Designing a minibinder against a DUF971 protein

A tyrosine on a loop, next to strands bearing leucines and acidic side chains, marks this site on a DUF971 domain-containing protein from a Dehalococcoidia bacterium.

Target sequence: MPHDNTISAIALNDGAVTITWADDTVSTLSAQYLRVNCACAECVEEWTNRKLLDPATVPTNLQAEDYLMVGKYAVQFLWSDGHYTGIYPFDMLRSLVDRQAASG

Starting binder, 81 residues: QIFNLKNSPSAFLEMLELLRRENPKAGDRFEAVVRENGGVISEEDFIRIYIEHIGPEAEREARFHAKVFKKLIERAEAAAQ

Folding the sequences together gives this model.
């Protein structure tokens, strides 16, 4: 059964990304958390899924400087460290929200 | 903003590749404009290429990529020191 994780708005805050979902609920993710969890080919080994990005290299003061809605189901960010190749499907963003809440 | 690519070949090539993936004619036009202007392109001209070849609804995407382009040039300039 399809799950509708449509995002209606994104706000970029000091070190954070705020997501408003289509049902008007609001989630906030730290920029550092999102950046550490980037799944692009520069950050995750394609054939092993081994993490190539060392989390210690991500600045604690990392900012999301811009974003772009990709199609109807993903978001791309420009990070203050210059990284821009990460595409975050809406379902992935929901999973990251759930994981952040569970650890928190 | 003027993007000076004379000493930033990696920034030029990466942006050219991004544009070619979006629309090969946009990539070709970007390359032609940079070459015709001695290794430089204005932000305005970059955005115009995007809109003319990808579409008027792509202005938001163009502005996102203009910021990426600025970061790529900054990275290339830092590496040259």
């Amino acid at each position: 059964m399809p799950h509708d994780n449509t995002i209606s708005a994104i706000a970029l805050n000091d070190g954070a990304v705020t997501i408003t979902w289509a049902d008007d609920t609001v989630s906030t993710l730290s920029a550092q958390y999102l950046r550490v969890n980037c799944a692009c080919a520069e950050c995750v080994e394609e054939w092993t899924n081994r993490k190539l990005l060392d989390p210690a290299t991500v600045p604690t003061n990392l900012q999301a400087e811009d974003y772009l809605m990709v199609g109807k189901y993903a978001v791309q960010f420009l990070w203050s460290d210059g990284h821009y190749t990460g595409i975050y499907p809406f379902d992935m963003l929901r999973s990251l929200v759930d994981r952040q809440a569970a650890s928190g | 903003q003027i993007f000076n690519l004379k000493n930033s070949p990696s920034a030029f090539l990466e942006m050219l590749e991004l544009l070619r993936r979006e629309n090969p004619k946009a990539g070709d036009r970007f390359e032609a404009v940079v070459r015709e202007n001695g290794g430089v392109i204005s932000e305005e001209d970059f955005i115009r290429i995007y809109i003319e070849h990808i579409g008027p609804e792509a202005e938001r995407e163009a502005r996102f990529h203009a910021k990426v382009f600025k970061k790529l040039i900054e990275r290339a300039e830092a590496a040259a020191q």

All structures and outcomes here are inferred by computation, and none is measured. Each mutant is made from the template, the best design so far, and compared with it. Changes are always to the binder, which initially meets the target mainly through its fourth helix, home to positions 60 through 76.

Q: Phe64 lies against target Asp66, Tyr67, Leu68, Gln76, Phe77 and Leu78, and Lys67 pairs with target Asp66. Lys71 reaches target Glu65, Leu78 and Ser80, and Arg75 bonds to the backbone of target Gly82. What follows from Phe64 to Val, Lys67 to Trp, Lys71 to Tyr and Arg75 to His?

A: The mutant scores far below the template and cannot be placed reliably on the target. Losing a broadly buried ring and two salt bridges together probably removes too much.

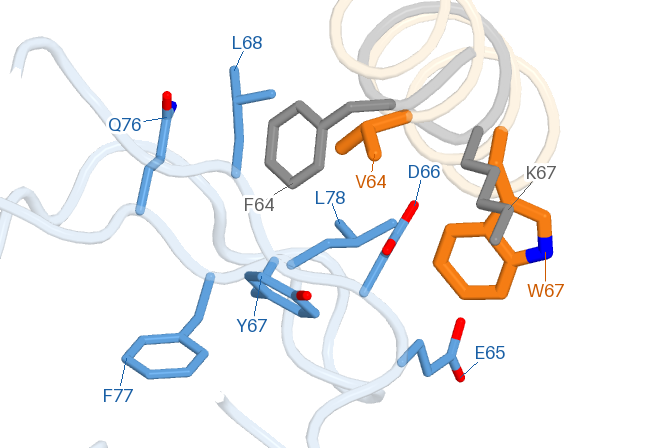
Phe64 to Val and Lys67 to Trp, overlaid on the earlier pose near target Asp66 and Leu78, with old side chains gray, new ones orange and target residues blue. Dashes in these pictures mark polar contacts in a single prediction; the description keeps to bonds found in a majority of the models.

Q: Arg60 forms a salt bridge with target Asp66 and a hydrogen bond to the backbone of target Tyr67, while His65 grazes target Leu68. How do Arg60 to Leu, His65 to Val and Arg75 to Gln fare?

A: They score about level with the template, which stays. Leu60 only brushes target Leu68, Val65 makes no lasting contact, and Gln75 bonds to the backbone of target Asp81 instead of Gly82. Neither arginine appears indispensable.

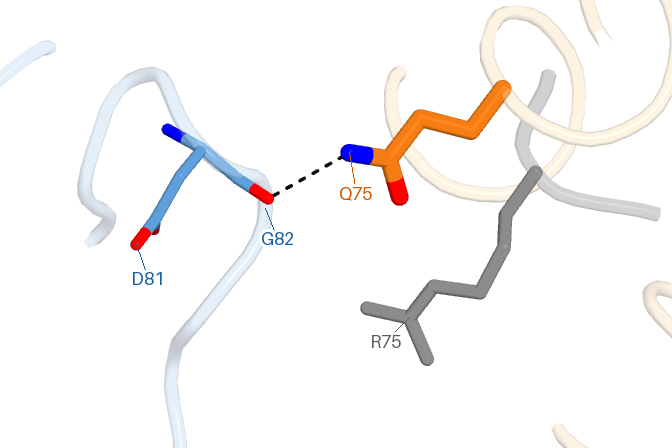
Arg75 to Gln, with target Asp81 and Gly82.

Q: Lys71 pairs with target Glu65, rests on Leu78 and bonds to the Ser80 backbone. What about Lys71 to Val, with Arg60 to Ser beside target Asp66?

A: This pair scores below the template. Both salt bridges vanish, and the short replacements hardly reach the target. Since the previous mutant tolerates losing Arg60, the lysine is the likelier loss, though serine may differ from leucine.

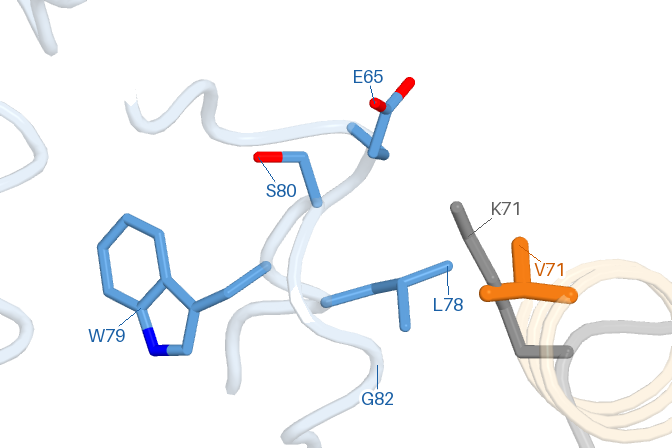
Lys71 to Val, with target Glu65, Leu78, Ser80 and Gly82.

Q: Glu61 packs against target Leu68. What happens with Glu61 to Tyr and, opposite target Glu65, Lys71 to Arg?

A: The result falls below the template. Tyr61 still meets target Leu68 and Arg71 keeps the lysine's partners, though Arg75 loses its bond to target Gly82. The contacts offer little explanation.

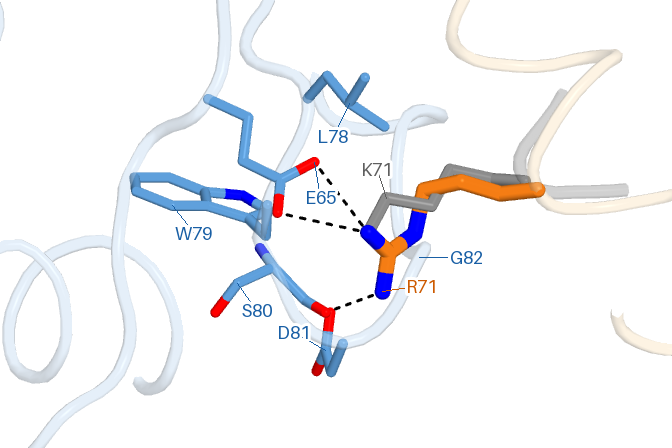
Lys71 to Arg, with target Glu65, Leu78 and Ser80.

Q: Asn4, in the first strand, has no stable target contact, and His65 just reaches target Leu68. How do Asn4 to Arg and His65 to Tyr compare?

A: The mutant scores above the template and replaces it. Tyr65 hydrogen-bonds to target Gln76 and packs against target Tyr84, while Arg4 stays clear. The longer, hydroxyl-tipped ring probably supplies the gain, though it is not tested alone. Meanwhile Arg75 shifts to target Asp81, and Lys71 leaves target Leu78.

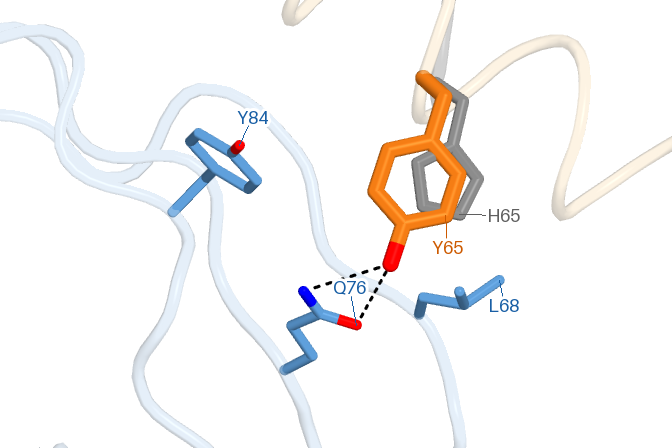
His65 to Tyr, with target Leu68, Gln76 and Tyr84.

Q: Arg60 holds target Asp66 and Tyr67, and Tyr65 spans target Gln76 and Tyr84. What comes of Arg60 to Trp with Tyr65 to Arg?

A: It scores below the template. Trp60 keeps the backbone bond and packs on target Tyr67, but cannot form the salt bridge. Arg65 merely skims target Leu68 and Gln76, suggesting that a flexible chain substitutes poorly for the ring.

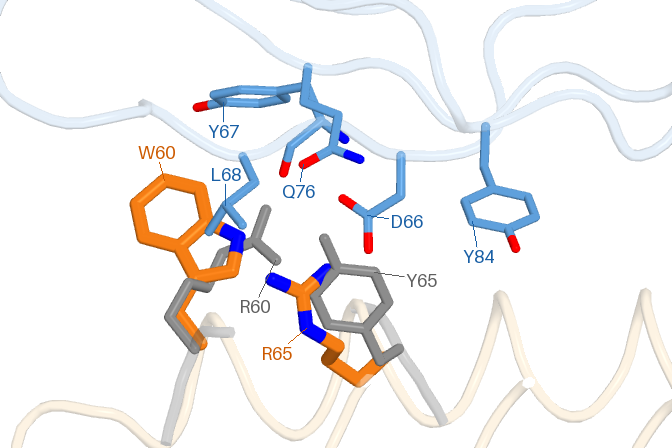
Arg60 to Trp and Tyr65 to Arg, with target Asp66, Tyr67, Gln76 and Tyr84.

Q: Glu17, Lys25 and Tyr50, in the first three helices, and Gly39, in a loop, all lack steady target contacts. What do Glu17 to Asp, Lys25 to Glu, Gly39 to Leu and Tyr50 to Trp do?

A: Together they score above the template, and all are carried forward. None engages the target, but Leu18 now packs against target Tyr84 in place of Glu14, and Lys71 regains target Leu78 and the Ser80 backbone. A subtle adjustment of the fold may be responsible.

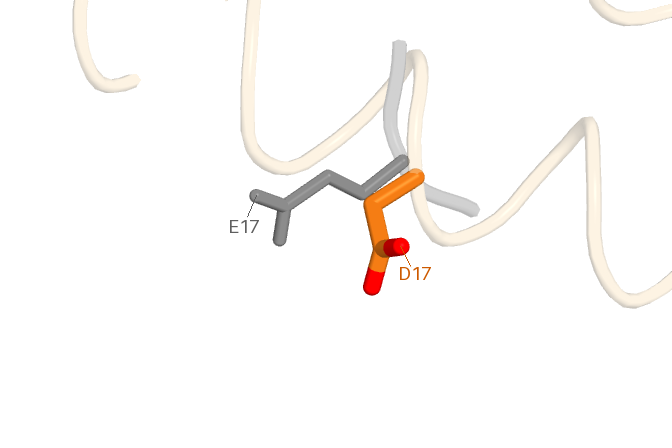
Glu17 to Asp, with no target residue near enough to draw.

Q: Arg60 bonds to target Asp66 and Tyr67, Glu61 leans on target Leu68, and Leu72 grazes target Tyr84. Where do Arg60 to Ile, Glu61 to Tyr and Leu72 to Tyr land?

A: Far below the template. Ile60 and Tyr61 both meet target Leu68, but the arginine's polar bonds are gone, and neither Tyr72 nor Leu18 holds target Tyr84. Extra hydrophobic contact at one end apparently fails to compensate.

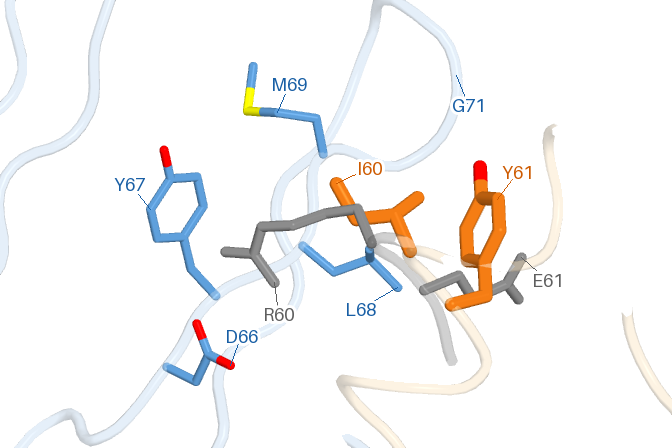
Arg60 to Ile and Glu61 to Tyr, with target Asp66, Tyr67 and Leu68.

Q: Val68 sits against target Leu78 and Tyr84, Glu61 meets target Leu68, and Val40 and Ile54 lie outside the interface. What about Val40 to Ile, Ile54 to Glu, Glu61 to Tyr and Val68 to Ile?

A: This mutant scores below the template. Tyr61 retains target Leu68, but Ile68 touches only target Tyr84, and Tyr65 loses its bond to target Gln76. One extra methyl group may disturb a close fit.

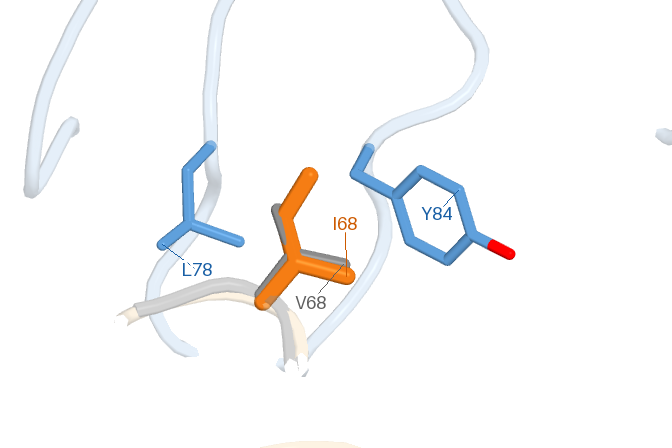
Val68 to Ile, with target Leu78 and Tyr84.

Q: Leu18, Tyr65 and Val68 all pack against target Tyr84. What is the effect of Leu18 to Pro, Tyr65 to Ser and Val68 to Leu?

A: The design drops far below the template. Pro18 and Ser65 lose touch with the target, Leu68 keeps only target Tyr84, and Glu14 loses its hydrogen bond to that tyrosine. The ring's surroundings are largely stripped, and proline may also distort the first helix.

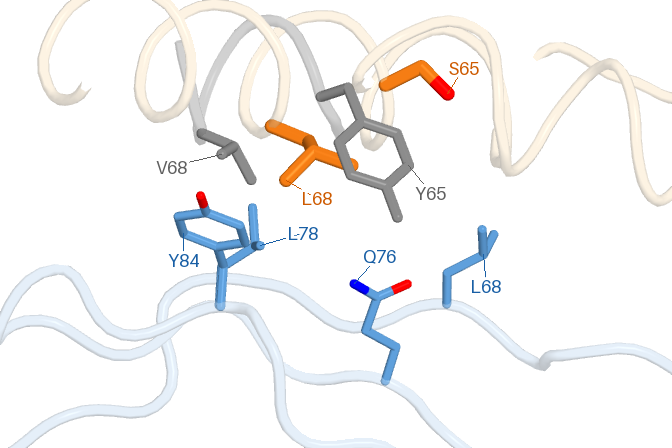
Val68 to Leu and Tyr65 to Ser, with target Gln76, Leu78 and Tyr84.

Q: Glu22 in the first helix and Asp28 and Ala32 in the second make no lasting target contact. How do Glu22 to Arg, Asp28 to Arg and Ala32 to Glu fare?

A: They score above the template, and the mutant takes its place. The contacts are unchanged and do not explain this. Arg28 and Glu32, a helical turn apart, might stabilize the binder by pairing.

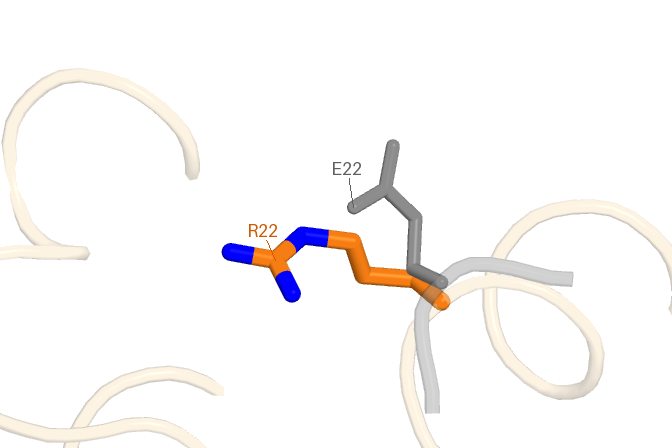
Glu22 to Arg, with no target residue within drawing range.

Q: Leu18 rests on target Tyr84, and Glu61 on target Leu68. What follows from Leu18 to Met and Glu61 to Phe?

A: The pair comes in below the template. Phe61 and now Arg60 pack against target Leu68, but Met18 fails to hold target Tyr84. Either that loss or the missing glutamate could be the cause.

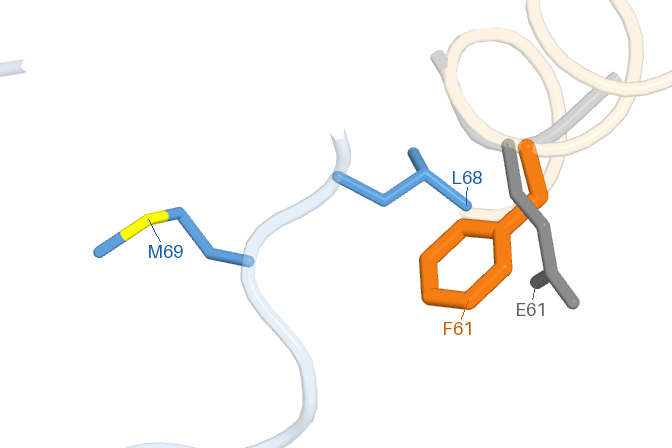
Glu61 to Phe, with target Leu68 and Met69.

Q: Phe64 covers the target's strands, Lys67 pairs with target Asp66, and Leu18 meets target Tyr84. What happens with Leu18 to Ile, Phe64 to Gly and Lys67 to Asp?

A: The mutant scores far below the template, with no dependable bound arrangement. Glycine removes the central ring and favors helices poorly, while aspartate would face a like charge. Both plausibly contribute.

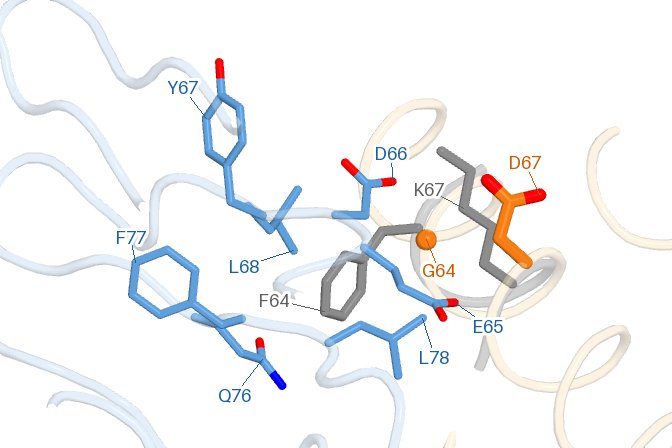
Phe64 to Gly and Lys67 to Asp, overlaid on the earlier pose near target Asp66, Leu68 and Leu78.

Q: Glu61 touches target Leu68, and Val68 touches target Leu78 and Tyr84. How do Glu61 to Trp and Val68 to Ile compare?

A: They score far below the template. Trp61 stays on target Leu68, but Ile68 and Lys71 lose target Leu78, and Tyr65 loses both its partners. Added bulk on either side of Tyr65 may unseat the helix.

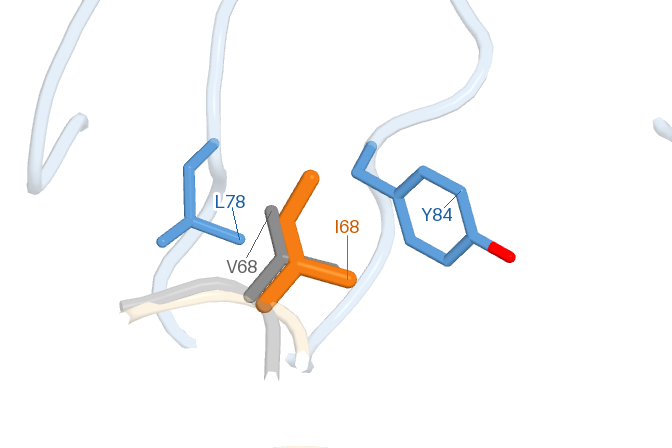
Val68 to Ile, with target Leu78 and Tyr84.

Q: Lys6, Ser42 and Ala76 have no steady target partners, while Glu61 meets target Leu68. What about Lys6 to Ser, Ser42 to Thr, Glu61 to Phe and Ala76 to Lys?

A: The outcome is far below the template. Phe61 keeps target Leu68, yet Leu18 leaves target Tyr84 and Lys71 lets go of target Ser80 and Gly82. The grip on the loop seems to loosen, though no single change can be blamed.

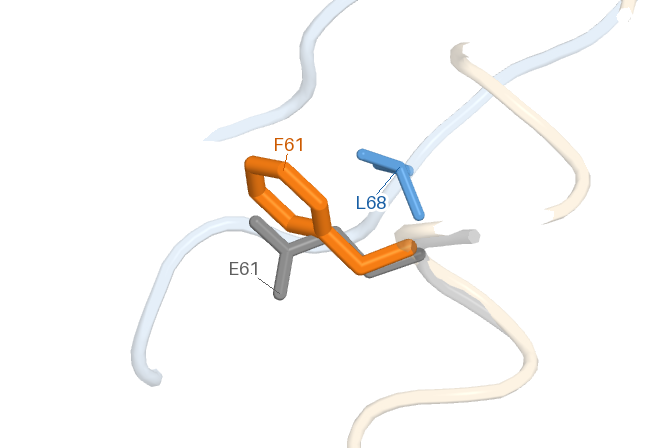
Glu61 to Phe, with target Leu68.

Q: Glu61 lies on target Leu68, beside the patch that Phe64 covers. What comes of Glu61 to Lys and Phe64 to Met?

A: This mutant scores far below the template. Lys61 keeps target Leu68, and Met64 retains the ring's partners except target Phe77, while Lys71 loses target Leu78. Methionine may fill the space less well, or the charge reversal may be costly.

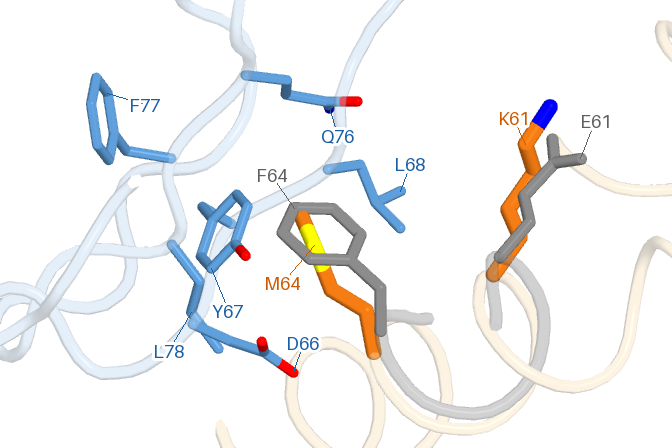
Phe64 to Met and Glu61 to Lys, with target Leu68, Phe77 and Leu78.

The best design is the template left by the changes at positions 22, 28 and 32. It scores far above the start, with a confidently predicted interface.

Its sequence: QIFRLKNSPSAFLEMLDLLRRRNPEAGRRFEEVVRENGLVISEEDFIRIWIEHIGPEAEREARFYAKVFKKLIERAEAAAQ

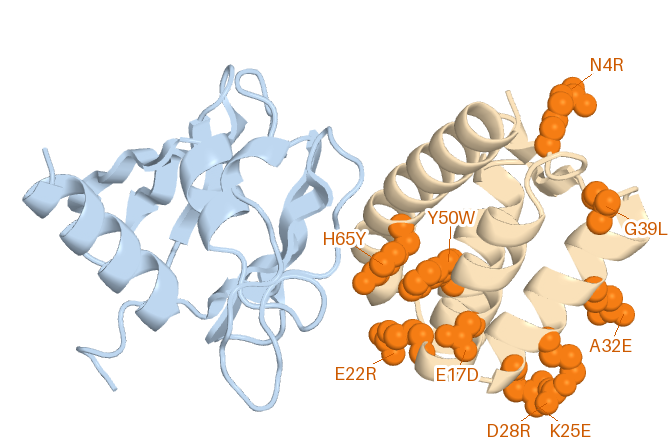
The final complex, with the target pale blue, the binder pale orange and side chains that differ from the start as orange spheres.

The predictions favor a helix laid across the target's strands, with an aromatic Phe64 at its center and a compact Val68 against target Leu78 and Tyr84. Tyr65 adds a ring against target Tyr84 and a hydrogen bond to target Gln76. From the first helix, Leu18 and Glu14 give that same target tyrosine hydrophobic packing and a polar partner. Long, positive side chains suit the acidic edge: Lys71 for target Glu65, and Lys67 and the more replaceable Arg60 for target Asp66.

They disfavor replacing Phe64, enlarging Val68, shortening Lys71, making position 67 acidic, or exchanging Glu61 for an aromatic residue or lysine, although each of these is only tested alongside other changes. Positions away from the interface also deserve attention, since they can improve the predicted binding without touching the target.